The target is sodium/calcium exchanger regulatory protein 1-like from Branchiostoma, or possibly one domain of it.

Target sequence: MAGNNIAGKWKLHHNEGFEEFLEEMGAPYLARKAVGKSHPTQEIVINGDHVTIKFISMLMTREINFTIGQEFETEWSGQKNKAMARWEDGKLVMTETGARGKSTTSRYVDEDGMLQMVITSPKGLVCKRVFKKK

Starting nanobody (VHH), numbered sequentially along the chain: QVQLQESGGGLVQAGGSLRLSCAASRSISSSYIRNWYRQPPGMQRELVATIAVSDITAYADSVKGRFTISRDRARNTVYLQMNSLKPEDTGVYYCNAMTLLSPGAGVRHYWGQGTQVTVSS

Backbone model:
């Protein structure tokens, strides 16, 4: 699969549209300023169709395990959402449906070797988080 | 069942100091963002200080340089050291814990019941 190059340990390099994204989610402005200074890490392990993503950020630490093409549950502070991930055009595309609607997270490595993590909110706001290989 | 409990409020003269504490129950993860808000008499509640998971802090301009937020992770307790207090700092101070529910669902807040701070001339 074309997406195996997203595996590895990644550290946040920069964000695009992240403060606006956090505002839409309801984060107060001081929290947005504090989070904006953080450099979370992302660890991605791919074994065949089985994927593990560990994400360490200012708002949470999460690990998710899933199989490509099979519905799974995510949990966010006790709230469960339904999710599914597929390979689409060399990108790992995860759709997550919760109480307020559907969000999509796309992961791929660009031509400069940077991991792009593109999040689209239920309202259509797009946030890009760009990670560098550790 | 109380998840966040403030203490340390009281009456103090202008120029004085107070230290507020906010103890959290185990149901409030140590990885949550912790905040202090205040509500002056007859006014809306306003955010004054934030401490994030990595201990990065941020402050409202009105308190910057005078207030310091800090955390004791072992006790799941957050503090607000308030120095050089002014009558304008009078109000009910609330601690708050905050976490993300999902990218599309927003954030969840937990609130304490508040502690009164009164700064007299």
């Amino acid at each position: 699969m074309a997406g195996n190059n997203i595996a590895g340990k990644w550290k946040l390099h920069h964000n695009e549209g992240f403060e606006e994204f956090l505002e839409e989610m309801g984060a107060p402005y001081l929290a947005r300023k504090a989070v904006g200074k953080s450099h979370p890490t992302q660890e991605i392990v791919i074994n065949g169709d089985h994927v593990t993503i560990k994400f360490i950020s200012m708002l949470m630490t999460r690990e998710i395990n899933f199989t490509i093409g099979q519905e799974f549950e995510t949990e966010w502070s006790g709230q469960k959402n339904k999710a599914m991930a597929r390979w689409e055009d060399g990108k790992l595309v995860m759709t997550e449906t919760g109480a307020r609607g559907k969000s999509t997270t796309s992961r791929y490595v660009d031509e400069d070797g940077m991991l792009q993590m593109v999040i689209t909110s239920p309202k259509g706001l797009v946030c890009k988080r760009v990670f560098k290989k550790k | 069942q109380v998840q966040l409990q403030e203490s340390g409020g009281g009456l103090v003269q202008a120029g004085g100091s107070l230290r507020l504490s906010c103890a959290a129950s185990r149901s409030i993860s140590s990885s949550y963002i912790r905040n202090w808000y205040r509500q002056p008499p007859g006014m809306q509640r306003e955010l004054v200080a934030t401490i994030a998971v990595s201990d990065i802090t941020a402050y409202a301009d009105s308190v910057k340089g005078r207030f310091t937020i800090s955390r004791d992770r072992a006790r799941n307790t957050v503090y607000l050291q308030m120095n050089s207090l002014k009558p304008e700092d009078t109000g009910v101070y609330y601690c708050n814990a905050m976490t993300l529910l999902s990218p599309g669902a927003g954030v969840r807040h937990y609130w304490g019941q508040g502690t009164q701070v009164t700064v007299s001339s």

All structures here, and all judgments of whether a change helped or hurt binding, were computed rather than measured.

## Design 1: T50S and G106S

The binder's Thr50, in CDR2, packed against the target's helical Leu30 and Ala31, while Gly106, in CDR3, grazed the target's Met25. The predicted effect of T50S with G106S was strongly unfavorable, so the starting design stayed ahead. The complex had no reliable pose. Losing threonine's methyl group or glycine's backbone freedom could have been responsible, but the two cannot be separated.

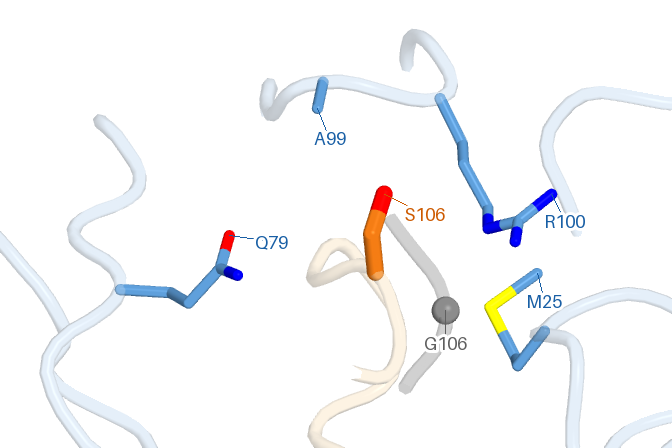
G106S near the target's Met25, Gln79, Ala99 and Arg100, with the old side chain gray, the new one orange and target residues blue. Each close-up shows one of several predicted models, with close polar atoms joined by dashes; only those that persist from model to model count as bonds in the text.

## Design 2: P103E

Pro103, in the binder's CDR3, lay against the target's Phe21, Trp76 and Ile119. When P103E went in, predicted affinity fell steeply, and the substitution was dropped. No convincing docking emerged. Glutamate presumably brought a charge into a hydrophobic patch while removing the ring that stiffened the loop.

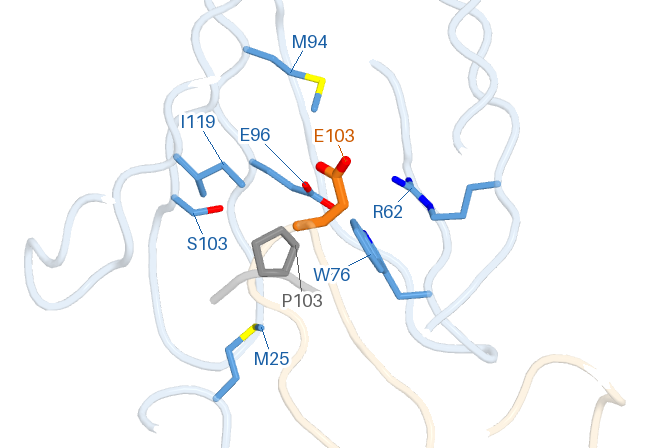
P103E laid onto the earlier design's pose, with the target's Met25, Arg62, Trp76, Glu96 and Ile119.

## Design 3: V53D

In CDR2, the binder's Val53 rested on Met58 in a target loop. The V53D variant was predicted to bind worse and was set aside. Asp53 touched the target's Met58 and Leu59, but neighboring contacts shuffled. The binder's Ile33 and Leu100 left Leu59 for the target's Val35 and Leu22, respectively, and its Ile56 lost Met58. A carboxylate against nonpolar side chains, with no hydrogen bond in return, was probably a poor trade.

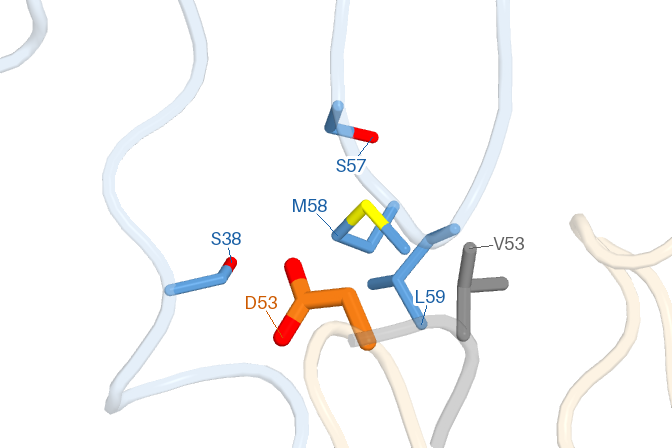
V53D beside the target's Ser38, Ser57, Met58 and Leu59.

## Design 4: S31G

The binder's Ser31, in CDR1, made only glancing contact with the target's Met58 and Leu59. The computed effect of S31G was heavily unfavorable, and the starting design remained the best so far. The variant could not be placed with confidence. Such light contacts do not explain the loss, though glycine may have loosened CDR1.

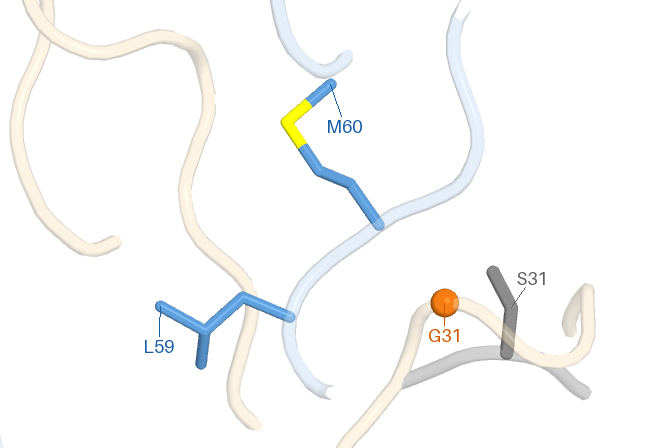
S31G laid onto the earlier design's pose, near the target's Leu59 and Met60.

## Design 5: S102G

Ser102, in the binder's CDR3, packed on Trp76 in a target strand. With S102G in place, predicted affinity rose, making this the best design so far. Gly102 only brushed the target's Met25, Trp76 and Asn81, and the binder's Leu100 lost its contact with Trp76. However, the binder's Leu101 gained a backbone hydrogen bond to Asn81, and its Gly104 bonded backbone to backbone with the target's Ala99 and Arg100. Removing the side chain probably let the loop settle where its main chain could pair with the target.

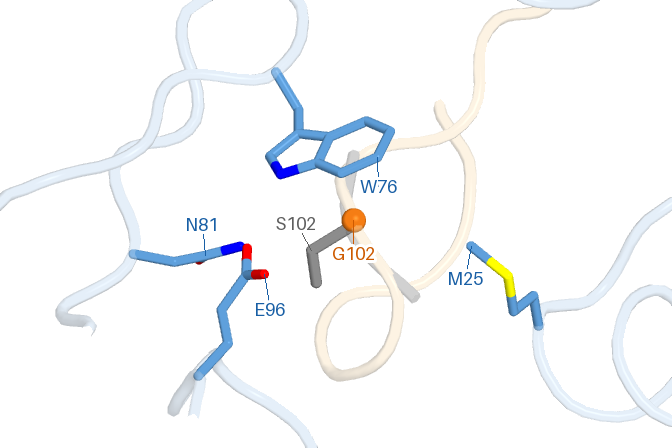
S102G among the target's Met25, Trp76, Asn81 and Glu96.

## Design 6: G102F and P103I

This design replaced both the binder's lightly touching Gly102 and its Pro103, which sat on the target's Phe21 and Trp76. The G102F/P103I variant was expected to bind far worse than the S102G design and was discarded. Its placement on the target was uncertain. Added bulk and the loss of proline's constraint could each have distorted the loop, so neither substitution can be blamed alone.

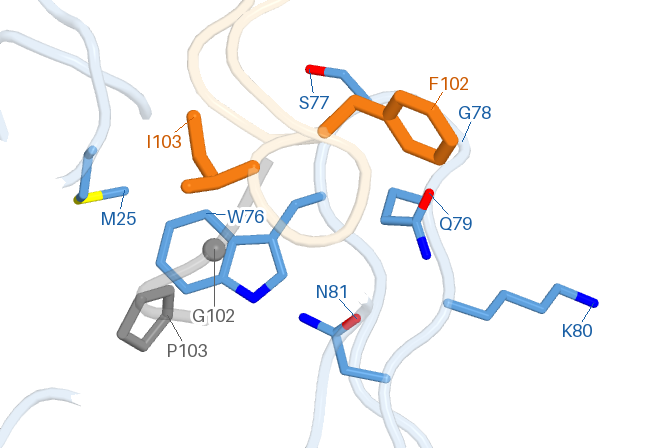
G102F and P103I laid onto the earlier design's pose, with the target's Met25, Trp76, Ser77, Gln79 and Asn81.

## Design 7: G102A

G102A added a methyl group where the binder's Gly102 skimmed the target's Met25, Trp76 and Asn81. Its predicted effect was unfavorable, so glycine stayed. Ala102 packed on the target's Trp76 and Glu96. Elsewhere, the binder's Tyr32 gained a hydrogen bond to the target's Ser77 and its Met98 reached the target's Ala31, while its Leu101 lost the backbone bond to Asn81. Despite the added contacts, even a methyl seemed enough to disturb the loop's fit.

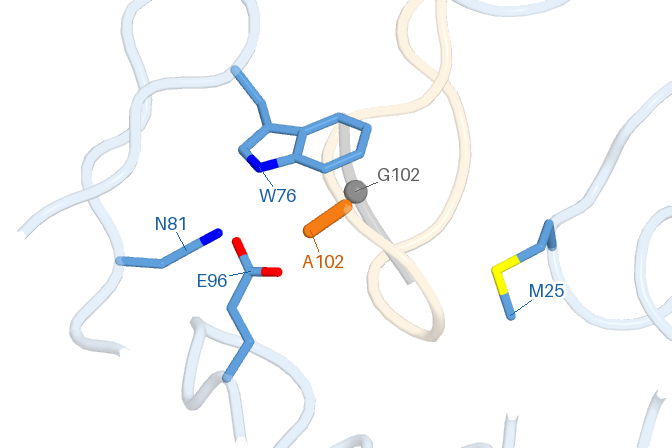
G102A with the target's Met25, Trp76, Asn81 and Glu96.

## Design 8: G102L

G102L put a branched hydrophobic side chain at the same binder position, beside the target's Met25 and Trp76. Modelled affinity dropped sharply, and the S102G design kept its place. No trustworthy pose was found. Leucine would ordinarily suit such neighbors, so the likelier problem was a lack of room or the loop's need for glycine's backbone angles.

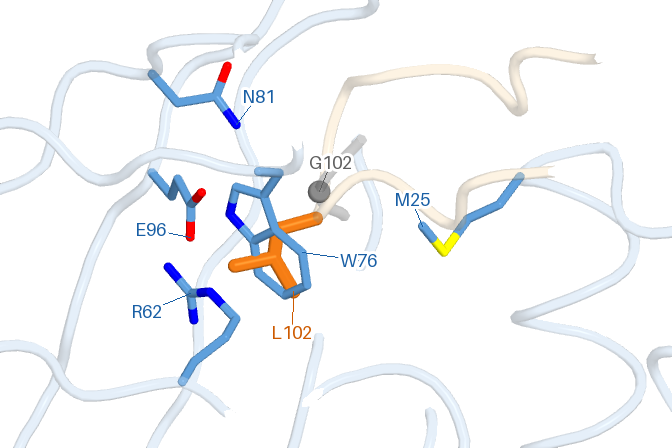
G102L laid onto the earlier design's pose, with the target's Met25, Arg62, Trp76, Asn81 and Glu96.

## Design 9: Y59F and G102Y

The binder's Tyr59, in CDR2, just reached the target's Leu30, and Gly102 still made its light contacts around the target's Trp76. The Y59F/G102Y variant was predicted to bind much more weakly and was not kept. The binding mode became indeterminate. Tyrosine at 102 is the natural suspect, given alanine and leucine there, but the hydroxyl removed at 59 was not tested separately.

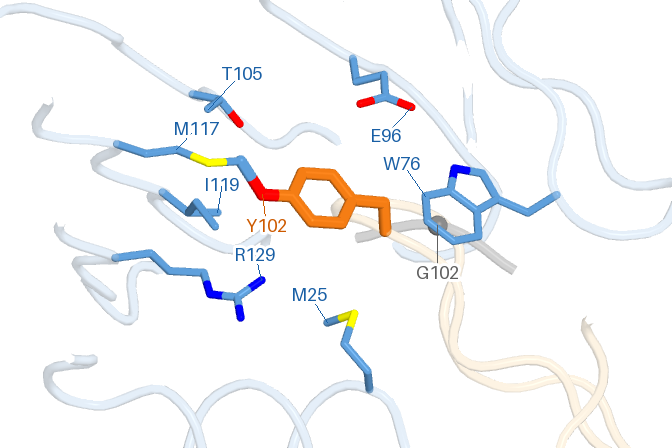
G102Y with the target's Met25, Trp76, Glu96, Met117, Ile119 and Arg129.

## Design 10: L101Y

Leu101, in the binder's CDR3, packed on the target's Gln79 and made a backbone hydrogen bond to its Asn81. The computed effect of L101Y was strongly unfavorable, so leucine was retained. Tyr101 lay on the target's Trp76 instead, with neither original contact. The binder's Met98 and Val107 picked up the target's Ala31 and Ala27, respectively. The larger ring apparently shifted the loop off its footing along the strand.

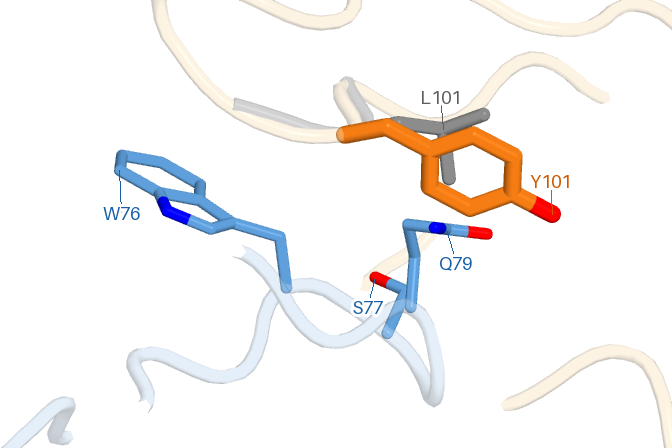
L101Y against the target's Trp76, Ser77 and Gln79.

## Design 11: A105P

The binder's Ala105, in CDR3, lightly touched the target's Asn81, Ala99 and Arg100. Introducing A105P lowered predicted affinity a great deal, leaving the best design so far unchanged. The variant had no well-defined position on the target. Proline restricts the backbone and lacks an amide hydrogen, which may have been incompatible with the main-chain pairing at the adjacent Gly104.

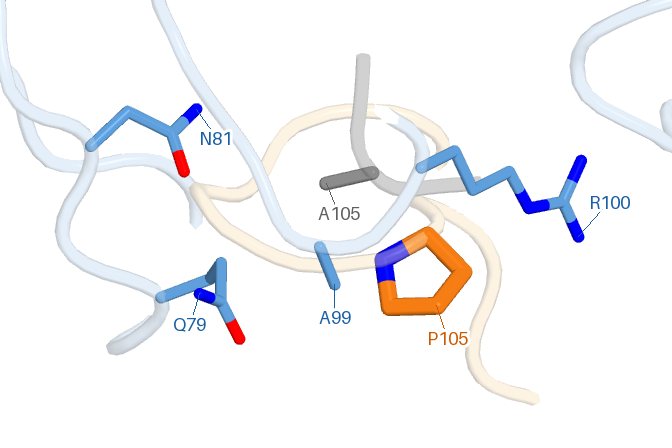
A105P laid onto the earlier design's pose, near the target's Gln79, Asn81, Ala99 and Arg100.

## Design 12: Y59W and L100P

Here the binder's Tyr59, at the fringe of the target's Leu30, changed together with its CDR3 Leu100, which packed on the target's Met25. The Y59W/L100P variant was expected to bind far worse and was abandoned. No dependable complex was obtained. Proline could have kinked CDR3 and given up hydrophobic packing, though the bulkier tryptophan may also have contributed.

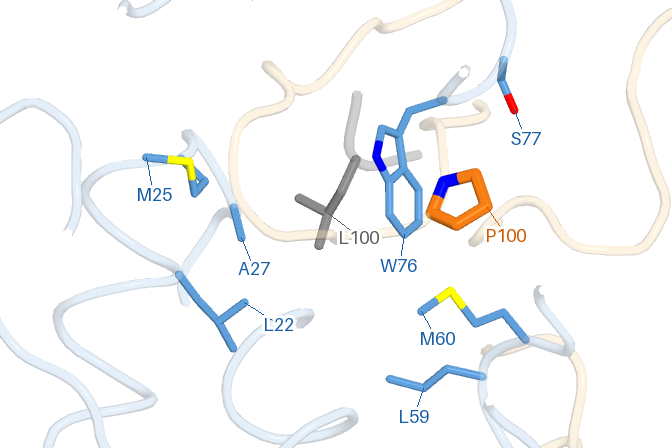
L100P with the target's Leu22, Met25, Ala27, Leu59, Trp76 and Ser77.

## Design 13: G104V

The binder's Gly104 held the target's Ala99 and Arg100 through backbone hydrogen bonds. The predicted effect of G104V was favorable, and it joined S102G in the best design so far. Val104 kept that pairing and packed against the target's Asn81, Glu96, Thr97, Gly98, Gly101, Lys102 and Ser103. The binder's Ala105 also gained the target's Gln79, while its Leu101 lost the bond to Asn81, which was evidently dispensable. Valine probably filled empty space between the target's strands and loop, and its preference for an extended backbone may have suited the pairing.

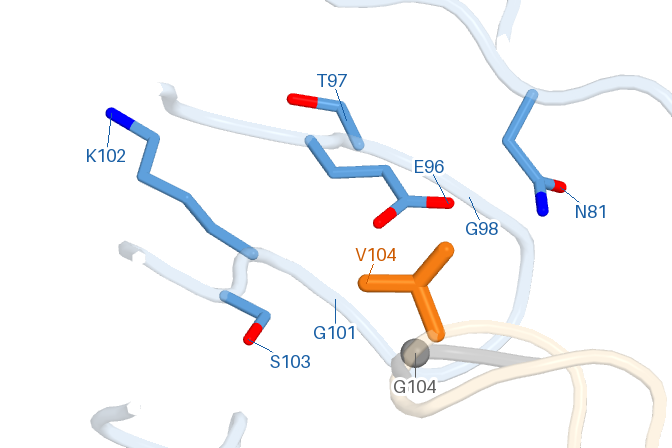
G104V among the target's Asn81, Glu96, Thr97, Gly98, Gly101, Lys102 and Ser103.

## Design 14: A58V

Ala58, in the binder's CDR2, sat on Leu30 in a target helix. When A58V was added, predicted affinity held about level, and the substitution was not carried forward. Val58 kept Leu30 and also reached the target's Lys33 and Ala34. There seemed to be room on this helix face, but the extra packing brought no clear return.

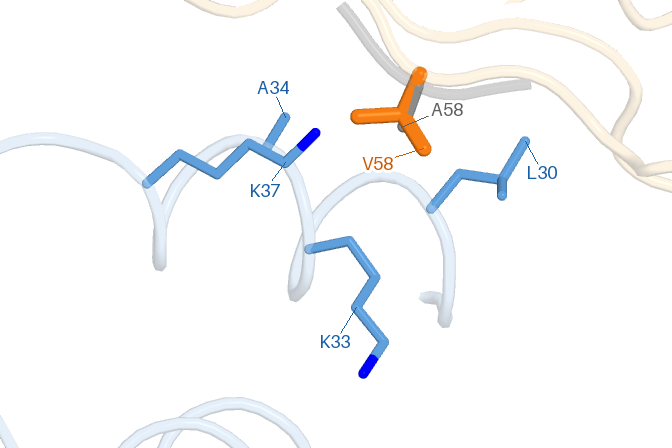
A58V facing the target's Leu30, Lys33, Ala34 and Lys37.

## Design 15: G102S

G102S restored the binder's original serine, now with Val104 present, where Gly102 grazed the target's Met25 and Trp76. This variant was predicted to bind worse, so glycine remained. Ser102 hydrogen-bonded to the target's Asn81, but the binder's Thr99 lost both its hydrogen bond and its packing with the target's Ser77, and its Pro103 came off Trp76. Again, a side chain at 102 appeared to unseat the surrounding loop.

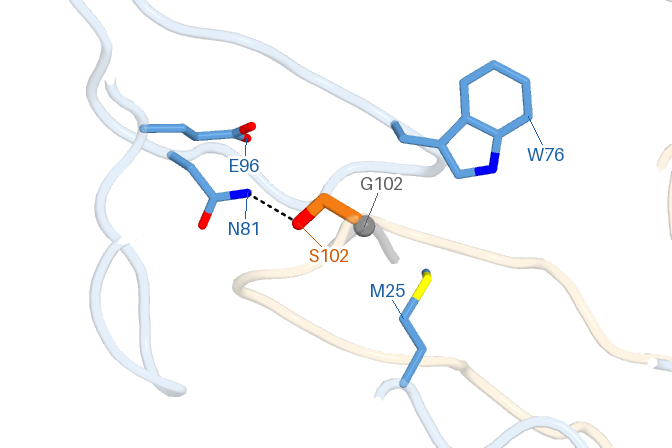
G102S beside the target's Met25, Trp76, Asn81 and Glu96.

## Design 16: S54D and T99L

By this stage the binder's Ser54, in CDR2, had no consistent target contact, while its Thr99, in CDR3, packed on and hydrogen-bonded to the target's Ser77. The computed effect of S54D with T99L was favorable, and both entered the best design so far. Asp54 packed on the target's Ser57 and Met58 and hydrogen-bonded to Ser57 and to the backbone of Met58 and Leu59. Leu99 kept the packing on Ser77 without the hydrogen bond, and the binder's Val107 gained the target's Met25. A carboxylate is well suited to a loop offering hydroxyl and amide donors, making Asp54 a plausible source of the gain, but neither substitution was tested alone.

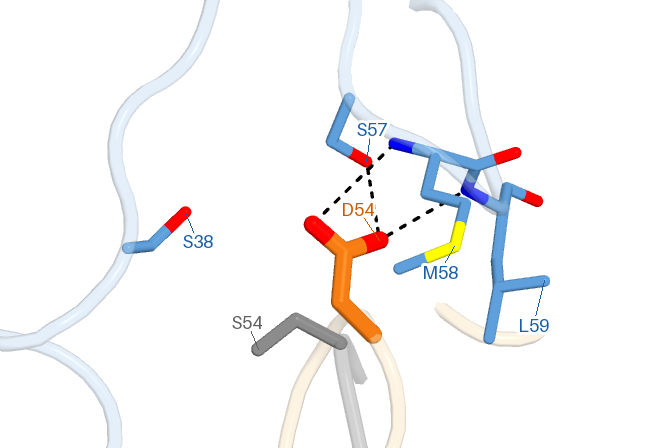
S54D with the target's Ser38, Ser57, Met58 and Leu59.

## Design 17: L99W

The binder's Leu99 leaned on the target's Ser77. With L99W, predicted affinity fell, and leucine was kept. Trp99 still packed only on Ser77, while the binder's Ile33 gained the target's Ala31 and Val35. The contacts do not explain the decline, although the large ring found no additional partner.

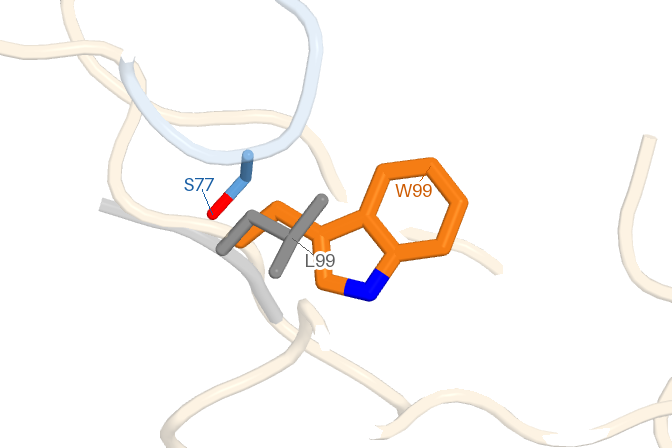
L99W next to the target's Ser77.

## What the predictions favor for this target

The best design overall was design 16, carrying S54D, T99L, S102G and G104V. It had a confidently modelled interface and was predicted to bind far better than the starting nanobody.

Final sequence: QVQLQESGGGLVQAGGSLRLSCAASRSISSSYIRNWYRQPPGMQRELVATIAVDDITAYADSVKGRFTISRDRARNTVYLQMNSLKPEDTGVYYCNAMLLLGPVAGVRHYWGQGTQVTVSS

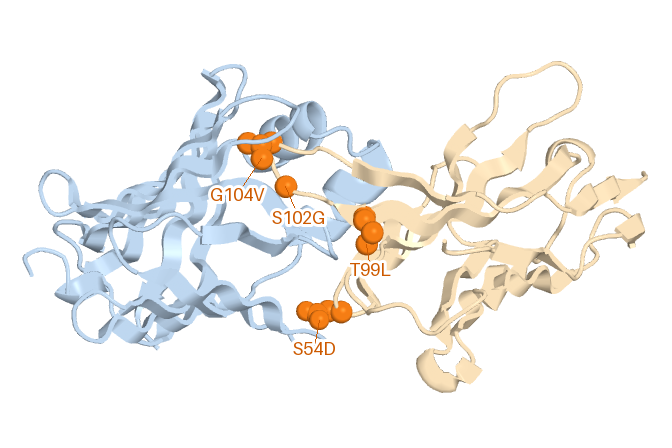
The final complex, with the target pale blue, the binder pale orange and side chains that differ from the start as orange spheres.

The predictions favored a closely fitted CDR3 above all. The binder needed glycine at 102, where serine, alanine and leucine each fared worse even when they added contacts. Pro103 covered the target's Phe21 and Trp76. Val104 supplied a compact hydrophobic side chain beside the target's Asn81 and its Glu96 to Ser103 segment, while pairing with the backbone of Ala99 and Arg100. The binder's leucines at 99, 100 and 101 rested on the target's Ser77, Met25 and Gln79, respectively, and its Met98 and Val107 covered the target's Met25 to Pro28 stretch.

Outside CDR3, the binder's Leu47, Thr50, Ile56 and Ala58 packed on the target's surface from Pro28 to Ser38, with alanine or valine about equally acceptable at 58. The target's Ser57 to Met60 loop took nonpolar packing from the binder's Val53 and hydrogen bonds from its Asp54, though that aspartate was only assessed together with Leu99.

The predictions argued against acidic residues at binder positions 53 and 103, tryptophan at 99, tyrosine at 101, proline at 105 and glycine at 31. They favored filling space where the existing backbone pairing survived, and gave little reward for extra contacts that came with a rearranged loop.